# Reshaping a minibinder against a Fic family protein

The target was a Fic family protein from Bifidobacterium pseudocatenulatum.

Target sequence: MTAPAGEMGDDEILGLADALIAIHLQAVRNKGLDLSEIASPEKEEMVRGRIISVIRPCFGCVFGQSPAERYGDIFDQISVFAQHFAKDHIFADGNKRTTVIACLALLERFDFAVEVVDSGDPAENEMYGAIQGLVTGKVDAKNFAAFLRERAFPGMGTHLL

Starting minibinder: MKSRLEISFALLDALEDKIDEATIKFLRRKLDEIEENSEASDDQAVNLFHAILPMYRNVFGGTFFLAL

Predicted starting complex, target first:
């Protein structure tokens, strides 16, 4: 059973938006990329708002409908999120890298471990390849959900330490 | 029992000088804001915890996702 995530409240959405900013900062740090997106409170708030605009349609209530009413399972839900998050040009650079890590973090948050080839070389990293396909349109959200479904297992190792 | 907020601070302390300074500063600021807000809930901390955890695994556990 792989039901979609329950509806996120405002506090959980705010926390997720900040989590995605943090993931982005770390993902771009060693690549010479511009970190100016959070250089001021005004820029940070604009970036946060754009991230929330992707989160809320996927994880919040939309026109009175919960995520369970809009998505078949968590993999469909995460895949629609990944498609929009990767393609919406929220950041000046690093959108694909951030999306890879965001998907893994979301899967773990909802108790799935992922078995994929993990490599620091993008050409050898399965998750990066799939996200790249999603961005170029060679992979649609349904195909990405199938990719995740084939590789994800219920996880046990990340509840409270 | 330690809360997600307490564990997040402990993980971030372990990450000091191991990951990018801007990332550390941002995460410390957000965790401090949650701690200072008496109305804050564990729901606000949970997703920050799940962002910090992959960074910890990357540094100490040998995963490569953050090296992309």
């Amino acid at each position: 059973m792989t039901a979609p995530a329950g509806e996120m409240g405002d506090d959980e959405i705010l926390g997720l938006a900040d989590a995605l900013i943090a993931i982005h900062l770390q993902a771009v740090r060693n690549k010479g990329l511009d970190l100016s997106e959070i250089a001021s409170p005004e820029k940070e708030e604009m970036v946060r708002g754009r991230i929330i605009s992707v989160i809320r349609p996927c994880f919040g209530c939309v026109f009175g409908q919960s995520p369970a009413e809009r998505y078949g399972d968590i993999f469909d839900q995460i895949s629609v999120f990944a498609q929009h998050f990767a393609k919406d040009h929220i950041f000046a650079d690093g959108n694909k890298r951030t999306t890879v890590i965001a998907c893994l973090a979301l899967l773990e948050r909802f108790d799935f471990a992922v078995e994929v080839v993990d490599s620091g070389d993008p050409a050898e990293n399965e998750m990066y390849g799939a996200i790249q396909g999603l961005v170029t349109g060679k992979v649609d959200a349904k195909n990405f959900a199938a990719f995740l479904r084939e590789r994800a297992f219920p996880g046990m190792g990340t509840h409270l330490l | 029992m330690k809360s997600r907020l307490e564990i997040s601070f402990a993980l971030l302390d372990a990450l000091e000088d191991k990951i990018d300074e801007a990332t550390i500063k941002f995460l410390r600021r957000k965790l401090d804001e949650i701690e200072e807000n008496s109305e804050a809930s564990d729901d606000q901390a949970v997703n920050l915890f799940h962002a910090i955890l992959p960074m910890y695994r990357n540094v100490f556990g040998g995963t490569f996702f953050l090296a992309l």

None of these binders was made or assayed, so every structure and binding effect here is a prediction.

## The linker and the C-terminal tail

The first candidate carried Ser38Gly, in the loop between the binder's helices 2 and 3, where serine had no lasting contact with the target. With this change, predicted affinity rose, and the candidate became the working design. Glycine made no contact either, so the interface did not explain the gain; perhaps its backbone freedom eased the turn.

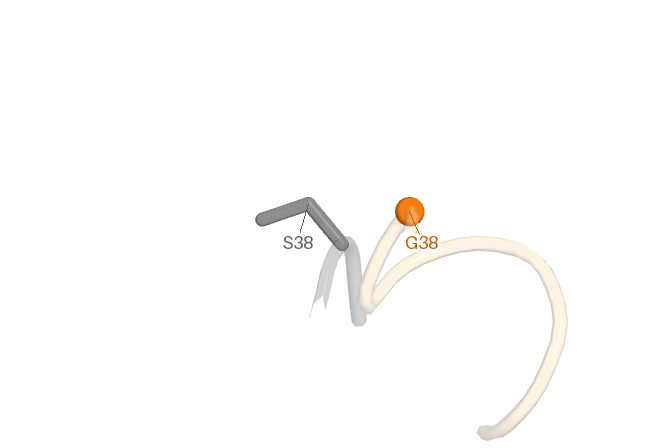
Ser38Gly, with no target residue near enough to draw; close-ups show old side chains in gray, new ones in orange and target residues in blue. Only one of the repeated predictions is pictured each time, with dashes for its possible hydrogen bonds; only those that persist from model to model count as bonds in the text.

Phe64Val altered a tail residue that lay against the target's Asp118 and Ser119 and hydrogen-bonded to Asp118 through its backbone. Relative to the working design, it left the modelled association about the same and was not kept. Valine lost the hydrogen bond but touched both residues, while binder Gln44 gained a bond to target Asp11. This polar loop apparently did not need an aromatic partner.

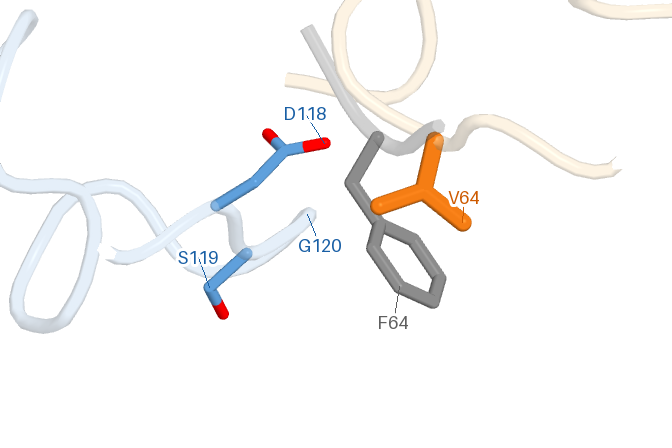
Phe64Val beside the target's Asp118, Ser119 and Gly120.

## The helical face and its flanks

Leu27Arg replaced a helix 2 leucine that rested on the target's Ala22. For this variant, predicted affinity fell steeply, and it was dropped. The complex could not be modelled reliably, so there were no new contacts to read. An alanine surface offers nothing to compensate a charge, which probably made it a poor home for arginine.

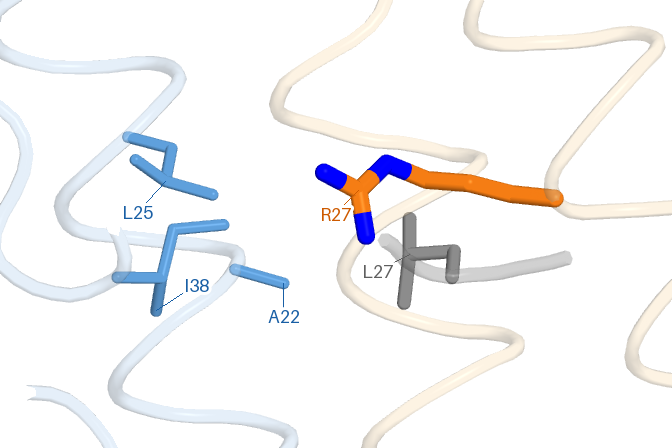
Leu27Arg, laid onto the earlier pose, near the target's Ala22, Leu25 and Ile38.

On helix 3, Leu48Tyr changed a residue seated against the target's Asp18 and Ala19. Given tyrosine here, the binder was expected to hold far more weakly, and leucine stayed. The ring met target Gly15 and Asp18 instead, and two hydrogen bonds vanished: binder Asn47 to target Arg109, and binder Phe64 to target Asp118. Such distant losses suggested that a poor fit here disturbed the seating of the whole binder.

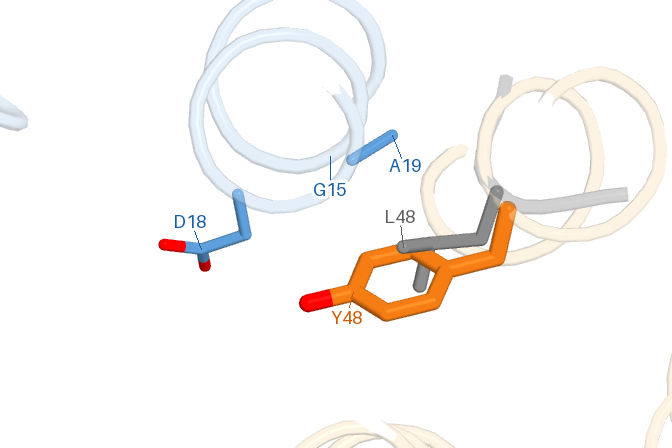
Leu48Tyr against the target's Gly15, Asp18 and Ala19.

Phe65Ile shortened a tail residue that spanned the target's Ile101, Leu104, Asp118 and Met127. It did not appreciably alter the computed association and was not adopted. Isoleucine reached only Ile101 and Leu104, implying that covering this hydrophobic pair was the useful part of the job.

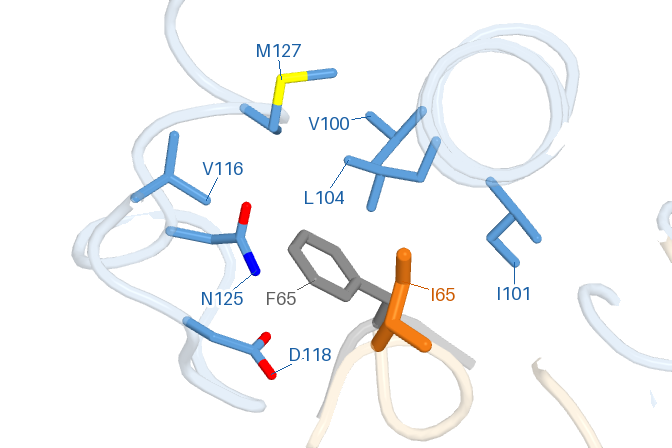
Phe65Ile among target residues including Ile101, Leu104, Asp118 and Met127.

The next candidate combined Ile19Val, Leu48Thr and Ala67Leu. The old residues had, respectively, touched target Gln26, sat against Asp18 and Ala19, and grazed Gly120. Predicted affinity fell sharply, and the set was discarded. Val19 kept its contact, but Thr48 only brushed target Gly15 and Ala19, and Leu67 only brushed Ala27 and Ile101. The binder's terminal Leu68 also lost its backbone bond to target Arg97 and its contact with Asn125. Underfilling at position 48 and a shifted tail were both plausible causes, and could not be separated.

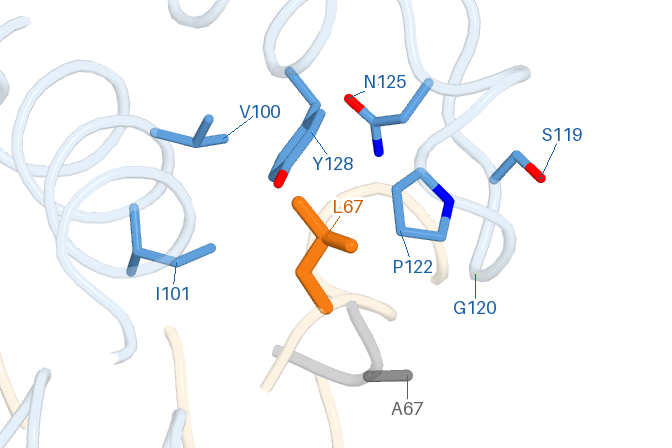
Ala67Leu near target residues including Ile101, Gly120 and Pro122.

Met1Phe, Asp20Glu and Lys30Leu came together. Met1 had no regular target partner, Asp20 lay against target Arg29, and Lys30 formed salt bridges with target Asp18 and Glu44, despite the nearby positive charge of Arg48. With all three, expected affinity was far lower, and none was kept. Phe1 stayed free and Glu20 still met Arg29. Leu30 touched Asp18 but could form neither salt bridge, and binder Phe26 lost contact with Asp18. Leaving two carboxylates without their lysine was the likeliest cost, though it was not tested alone.

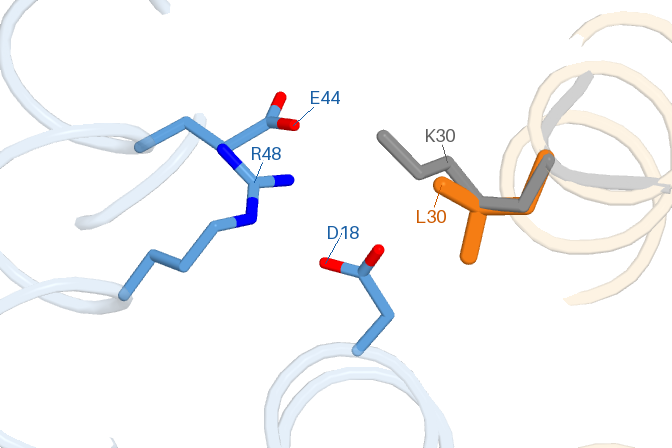
Lys30Leu facing the target's Asp18, Glu44 and Arg48.

Met1Trp put a large ring at the binder's N-terminus, where methionine had made no persistent contact. The modelled association was essentially unaltered, and methionine was retained. Tryptophan found no partner either, although binder Pro54 picked up target Ile101. The terminus seemed to lie outside the useful interface.

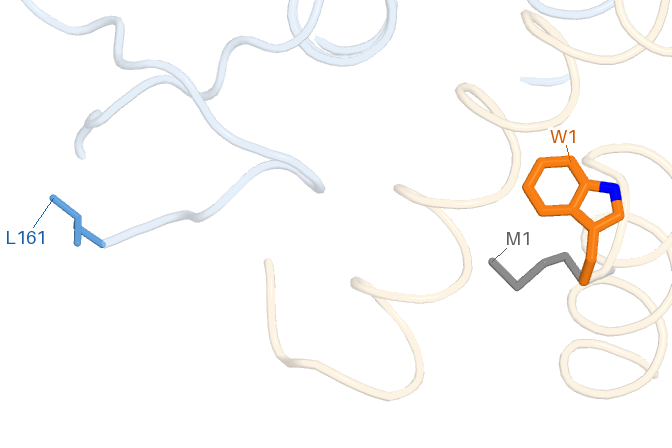
Met1Trp with the target's Leu161.

## Helix 3 and its neighbors

Phe49Met changed a helix 3 residue with no consistent target contact. For this variant, predicted affinity rose, and it became the working design. Methionine did not engage the target itself, but binder Gln44 gained a hydrogen bond to target Asp11, and binder Val46 settled against target Glu12. The benefit was presumably indirect, with a more flexible side chain perhaps letting the start of the helix sit better.

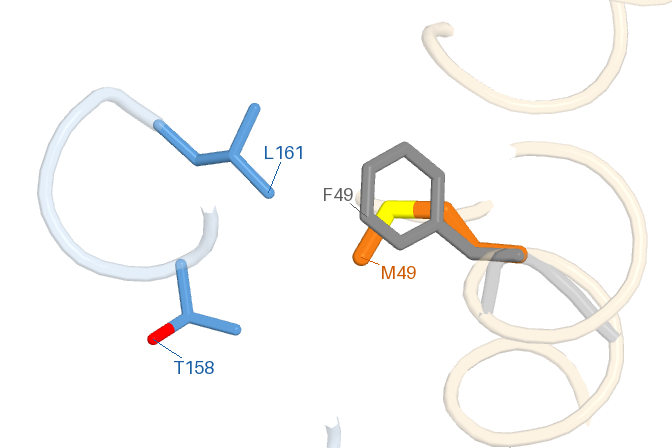
Phe49Met with the target's Thr158 and Leu161.

Gln44Asn removed one methylene from the residue that touched and hydrogen-bonded to target Asp11. With the shorter amide, the binder was expected to bind more weakly, so glutamine stayed. Asparagine scarcely reached Asp11, and the binder's Val46 and Asn47 lost their contact with target Glu12 and bond to Arg109, respectively. New contacts elsewhere, including two with target Gln26, did not compensate. Reaching Asp11 seemed to help secure this end of the helix.

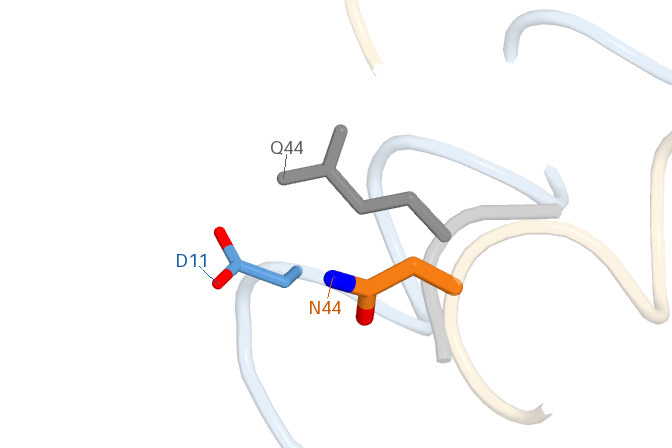
Gln44Asn opposite the target's Asp11.

Another candidate joined Gln44Tyr, His50Tyr and Met55Leu. Gln44 had bonded to target Asp11, His50 had leaned on Glu108 and Arg109, and Met55 had covered Ala22 and Gln26. Together the changes greatly weakened the predicted association and were dropped. Tyr44 left Asp11 for target Leu14, Gly15 and Asp18, hydrogen-bonding to the last. Tyr50 kept histidine's partners, while Leu55 retained only Gln26. Abandoning Asp11 or uncovering Ala22 could each have hurt, and several added contacts did not rescue the combination.

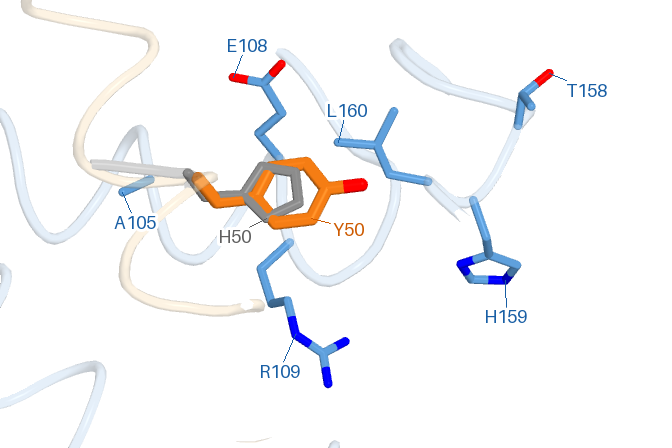
His50Tyr near target residues including Glu108, Arg109 and Thr158.

## The tail and the middle of the interface

Thr63Ser trimmed a tail residue that only skimmed the target's Asp118. Computed affinity stayed roughly level, and the working design was unchanged. Serine skimmed Asp118 too, while binder Phe65 and Leu66 added contacts with target Ile101 and Gln26, respectively. The threonine methyl apparently contributed little.

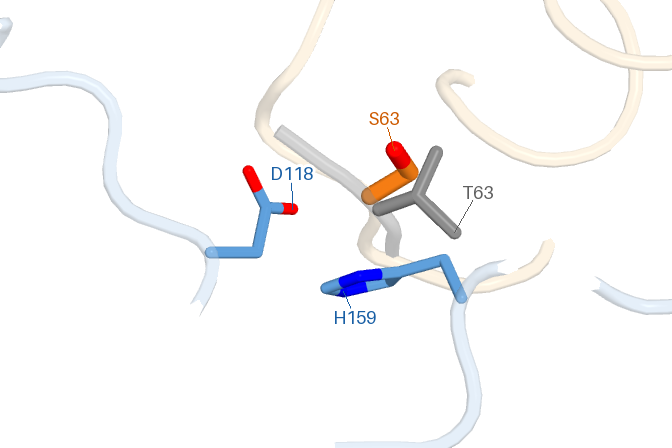
Thr63Ser near the target's Asp118 and His159.

Phe26Leu, Phe64Leu and Ala67Lys were tried together. Phe26 had spread across target Asp18, Ile21, Ala22, Leu25 and Ile38; Phe64 had bonded to Asp118 and touched Ser119; Ala67 had grazed Arg29 and Gly120. Carrying these, the binder was predicted to lose a great deal of affinity, and the set was rejected. Leu26 no longer reached Asp18 or Ile38, Leu64 and Lys67 made only glancing contacts, and binder Thr23 lost its bond to the backbone of target Gln26. Since valine had been tolerated at 64, I suspected reduced coverage at 26, though nothing isolated it.

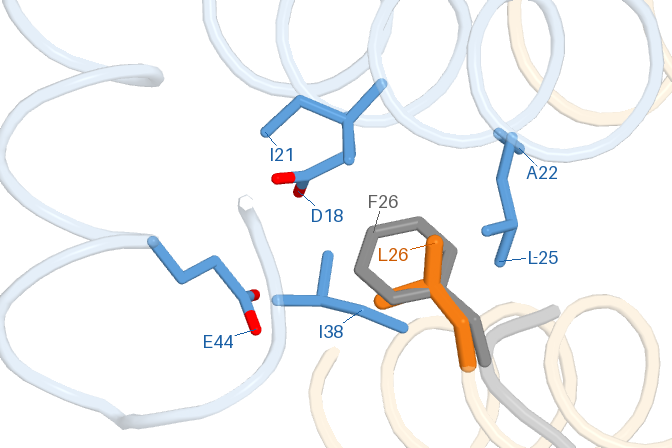
Phe26Leu over target residues including Ile21, Ala22, Leu25 and Ile38.

Asp20Val, Leu48Phe and Leu53Met replaced, in turn, a contact with target Arg29, the seat on Asp18 and Ala19, and a faint touch on Glu108. The modelled association weakened drastically, and the changes were abandoned. No dependable binding mode emerged, so contacts offered no explanation. A ring at 48 echoed the earlier tyrosine, but removing an acid beside an arginine might also have contributed.

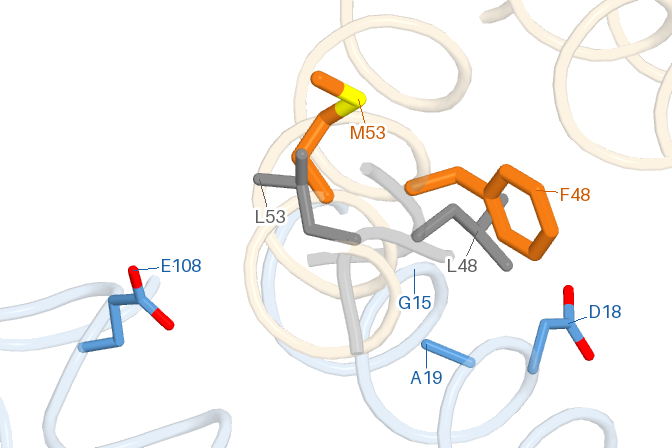
Leu48Phe and Leu53Met with the target's Gly15, Asp18, Ala19 and Glu108.

His50Tyr returned alongside Pro54Val and Phe64Lys. His50 had rested on target Glu108 and Arg109, Pro54 had hardly reached Glu108, and Phe64 had lain along Asp118 and Ser119. For this variant, predicted affinity rose, and all three changes entered the working design. Tyr50 extended to target Thr158, Val54 fitted against Ala105, and Lys64 preserved both contacts and the backbone bond to Asp118. Binder Asp20 gained a salt bridge to target Arg29 and a backbone bond to Gln26, while binder Thr23 traded its bond to the Gln26 backbone for packing against that residue.

Replacing proline may have steadied helix 3 by restoring a backbone NH, and lysine plausibly suited the acidic loop. No single change could be credited, particularly as Tyr50 had also appeared in a much poorer candidate.

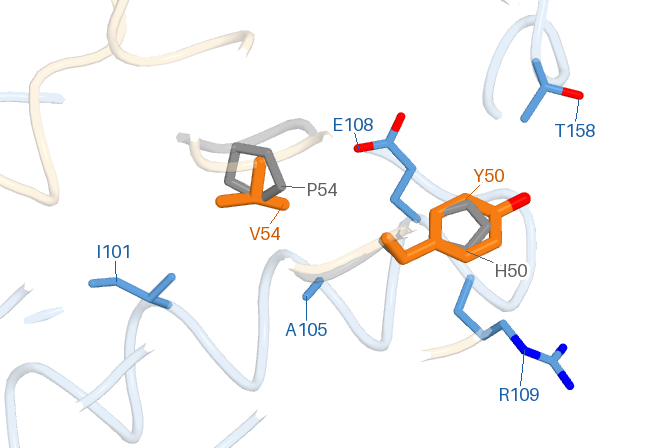
His50Tyr and Pro54Val with target residues including Ala105, Glu108, Arg109 and Thr158.

## The charged rim and the adjoining core

Asp43Ala removed a binder carboxylate that sat close to the similarly charged target Asp11. With alanine there, expected affinity held about steady, and the change was not kept. Alanine lightly touched target Asp11 and Glu12. The repulsion had probably been mild, perhaps screened by water at this edge.

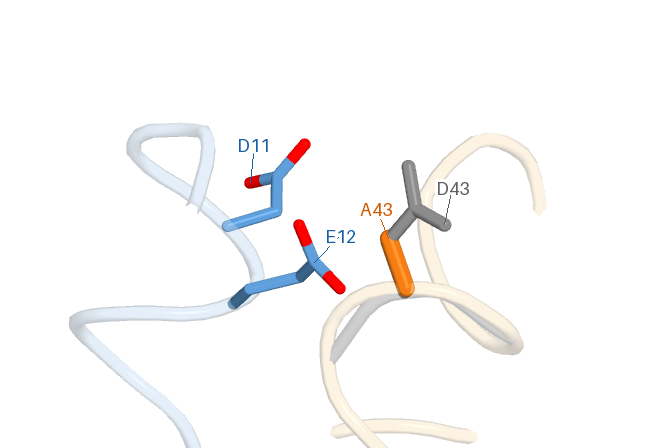
Asp43Ala beside the target's Asp11 and Glu12.

Phe26Tyr, Leu48Arg and Ala67Glu formed the next candidate. Phe26 had covered target Ile21, Ala22, Leu25 and Ile38, Leu48 had sat on Asp18 and Ala19, and Ala67 had bonded through its backbone to Lys31. The trio severely weakened the predicted association and was discarded. The binder could not be placed with any certainty. A hydroxyl on the hydrophobic patch or a long charged chain in leucine's snug site could have been responsible, and the glutamate could not be excluded.

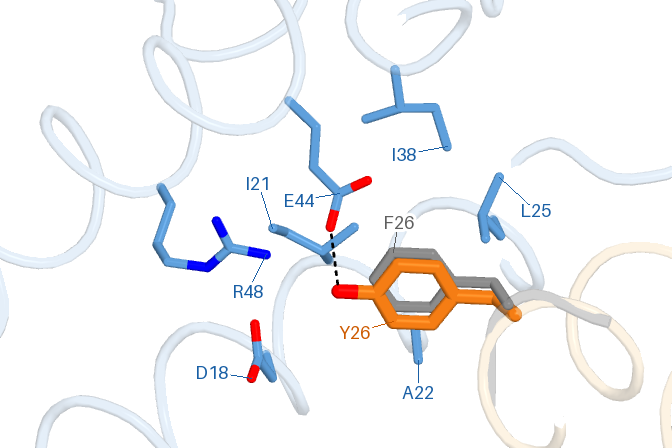
Phe26Tyr near target residues including Ile21, Ala22, Leu25 and Ile38.

Arg57Lys exchanged the helix 3 residue that formed a salt bridge with target Glu108. Computed affinity stayed about level, and arginine remained. Lysine kept the bridge, although binder Ala40 lost touch with target Asp11. Either positive group appeared adequate.

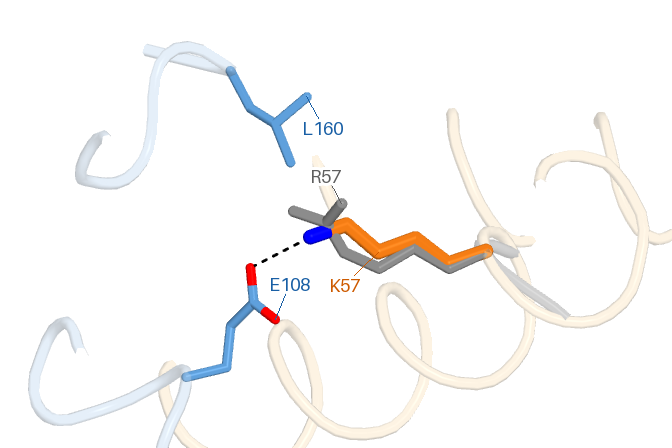
Arg57Lys with the target's Glu108 and Leu160.

Glu35Lys, Asp43Ala and Asn47Asp were then combined. Glu35 had no stable target partner, and Asp43 sat near target Asp11. Asn47 had touched target Leu16 and hydrogen-bonded to Arg109 and the Glu12 backbone. With these changes, predicted affinity was little different, so they were not carried forward. Lys35 remained free, and Ala43 again grazed Asp11 and Glu12. Asp47 kept Leu16 and formed a salt bridge with Arg109, but lost the backbone bond, as expected for a carboxylate unable to donate one. Binder Met55 gained a contact while Phe26, Ala40 and Val46 each lost one, so gains and losses may have cancelled.

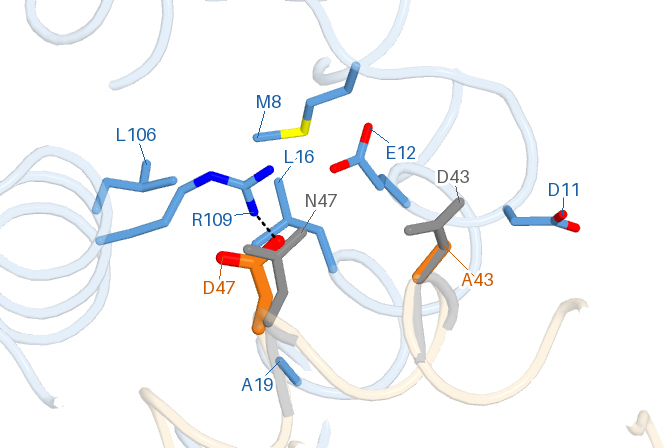
Asn47Asp and Asp43Ala with target residues including Asp11, Glu12, Leu16 and Arg109.

## What the target wants from a binder

The best design overall carried Ser38Gly, Phe49Met, His50Tyr, Pro54Val and Phe64Lys. It was predicted to bind far better than the starting design, with a confidently modelled interface.

Final sequence: MKSRLEISFALLDALEDKIDEATIKFLRRKLDEIEENGEASDDQAVNLMYAILVMYRNVFGGTKFLAL

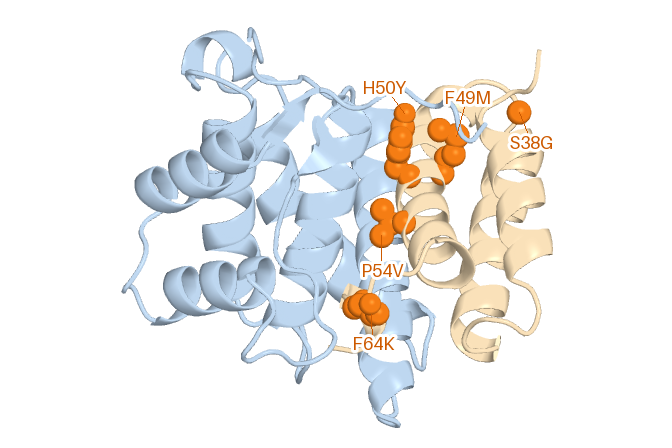
The final complex, with the target in pale blue, the binder in pale orange and side chains that differ from the start as orange spheres.

The predictions favored a closely fitted hydrophobic center against the target helix running from Asp18 to Gln26, supplied by the binder's Phe26, Leu27, Leu48, Ala51 and Met55. Arginine at 27 and tyrosine at 48 were each very costly alone. Every other candidate altering 26 or 48 also fared badly, though always with accompanying changes.

Around that center, they favored polar side chains with the right reach and charge: binder Gln44 for target Asp11, Lys30 for Asp18 and Glu44, Asp20 for Arg29, Asn47 or possibly aspartate for Arg109, and arginine or lysine at 57 for Glu108. In the tail, position 65 suited a hydrophobe covering target Ile101 and Leu104, while 64 needed no ring. Ala67 and Leu68 made backbone bonds to target Lys31, and no candidate enlarging 67 did well, although that change was never isolated.

The predicted gains came from Gly38 and Met49, neither touching the target, and from Tyr50, Val54 and Lys64 as a group. On this evidence, a binder should avoid charge or extra bulk in the center, keep the reach of Gln44 and the charge of Lys30, and seek improvement in the residues that support and flank them.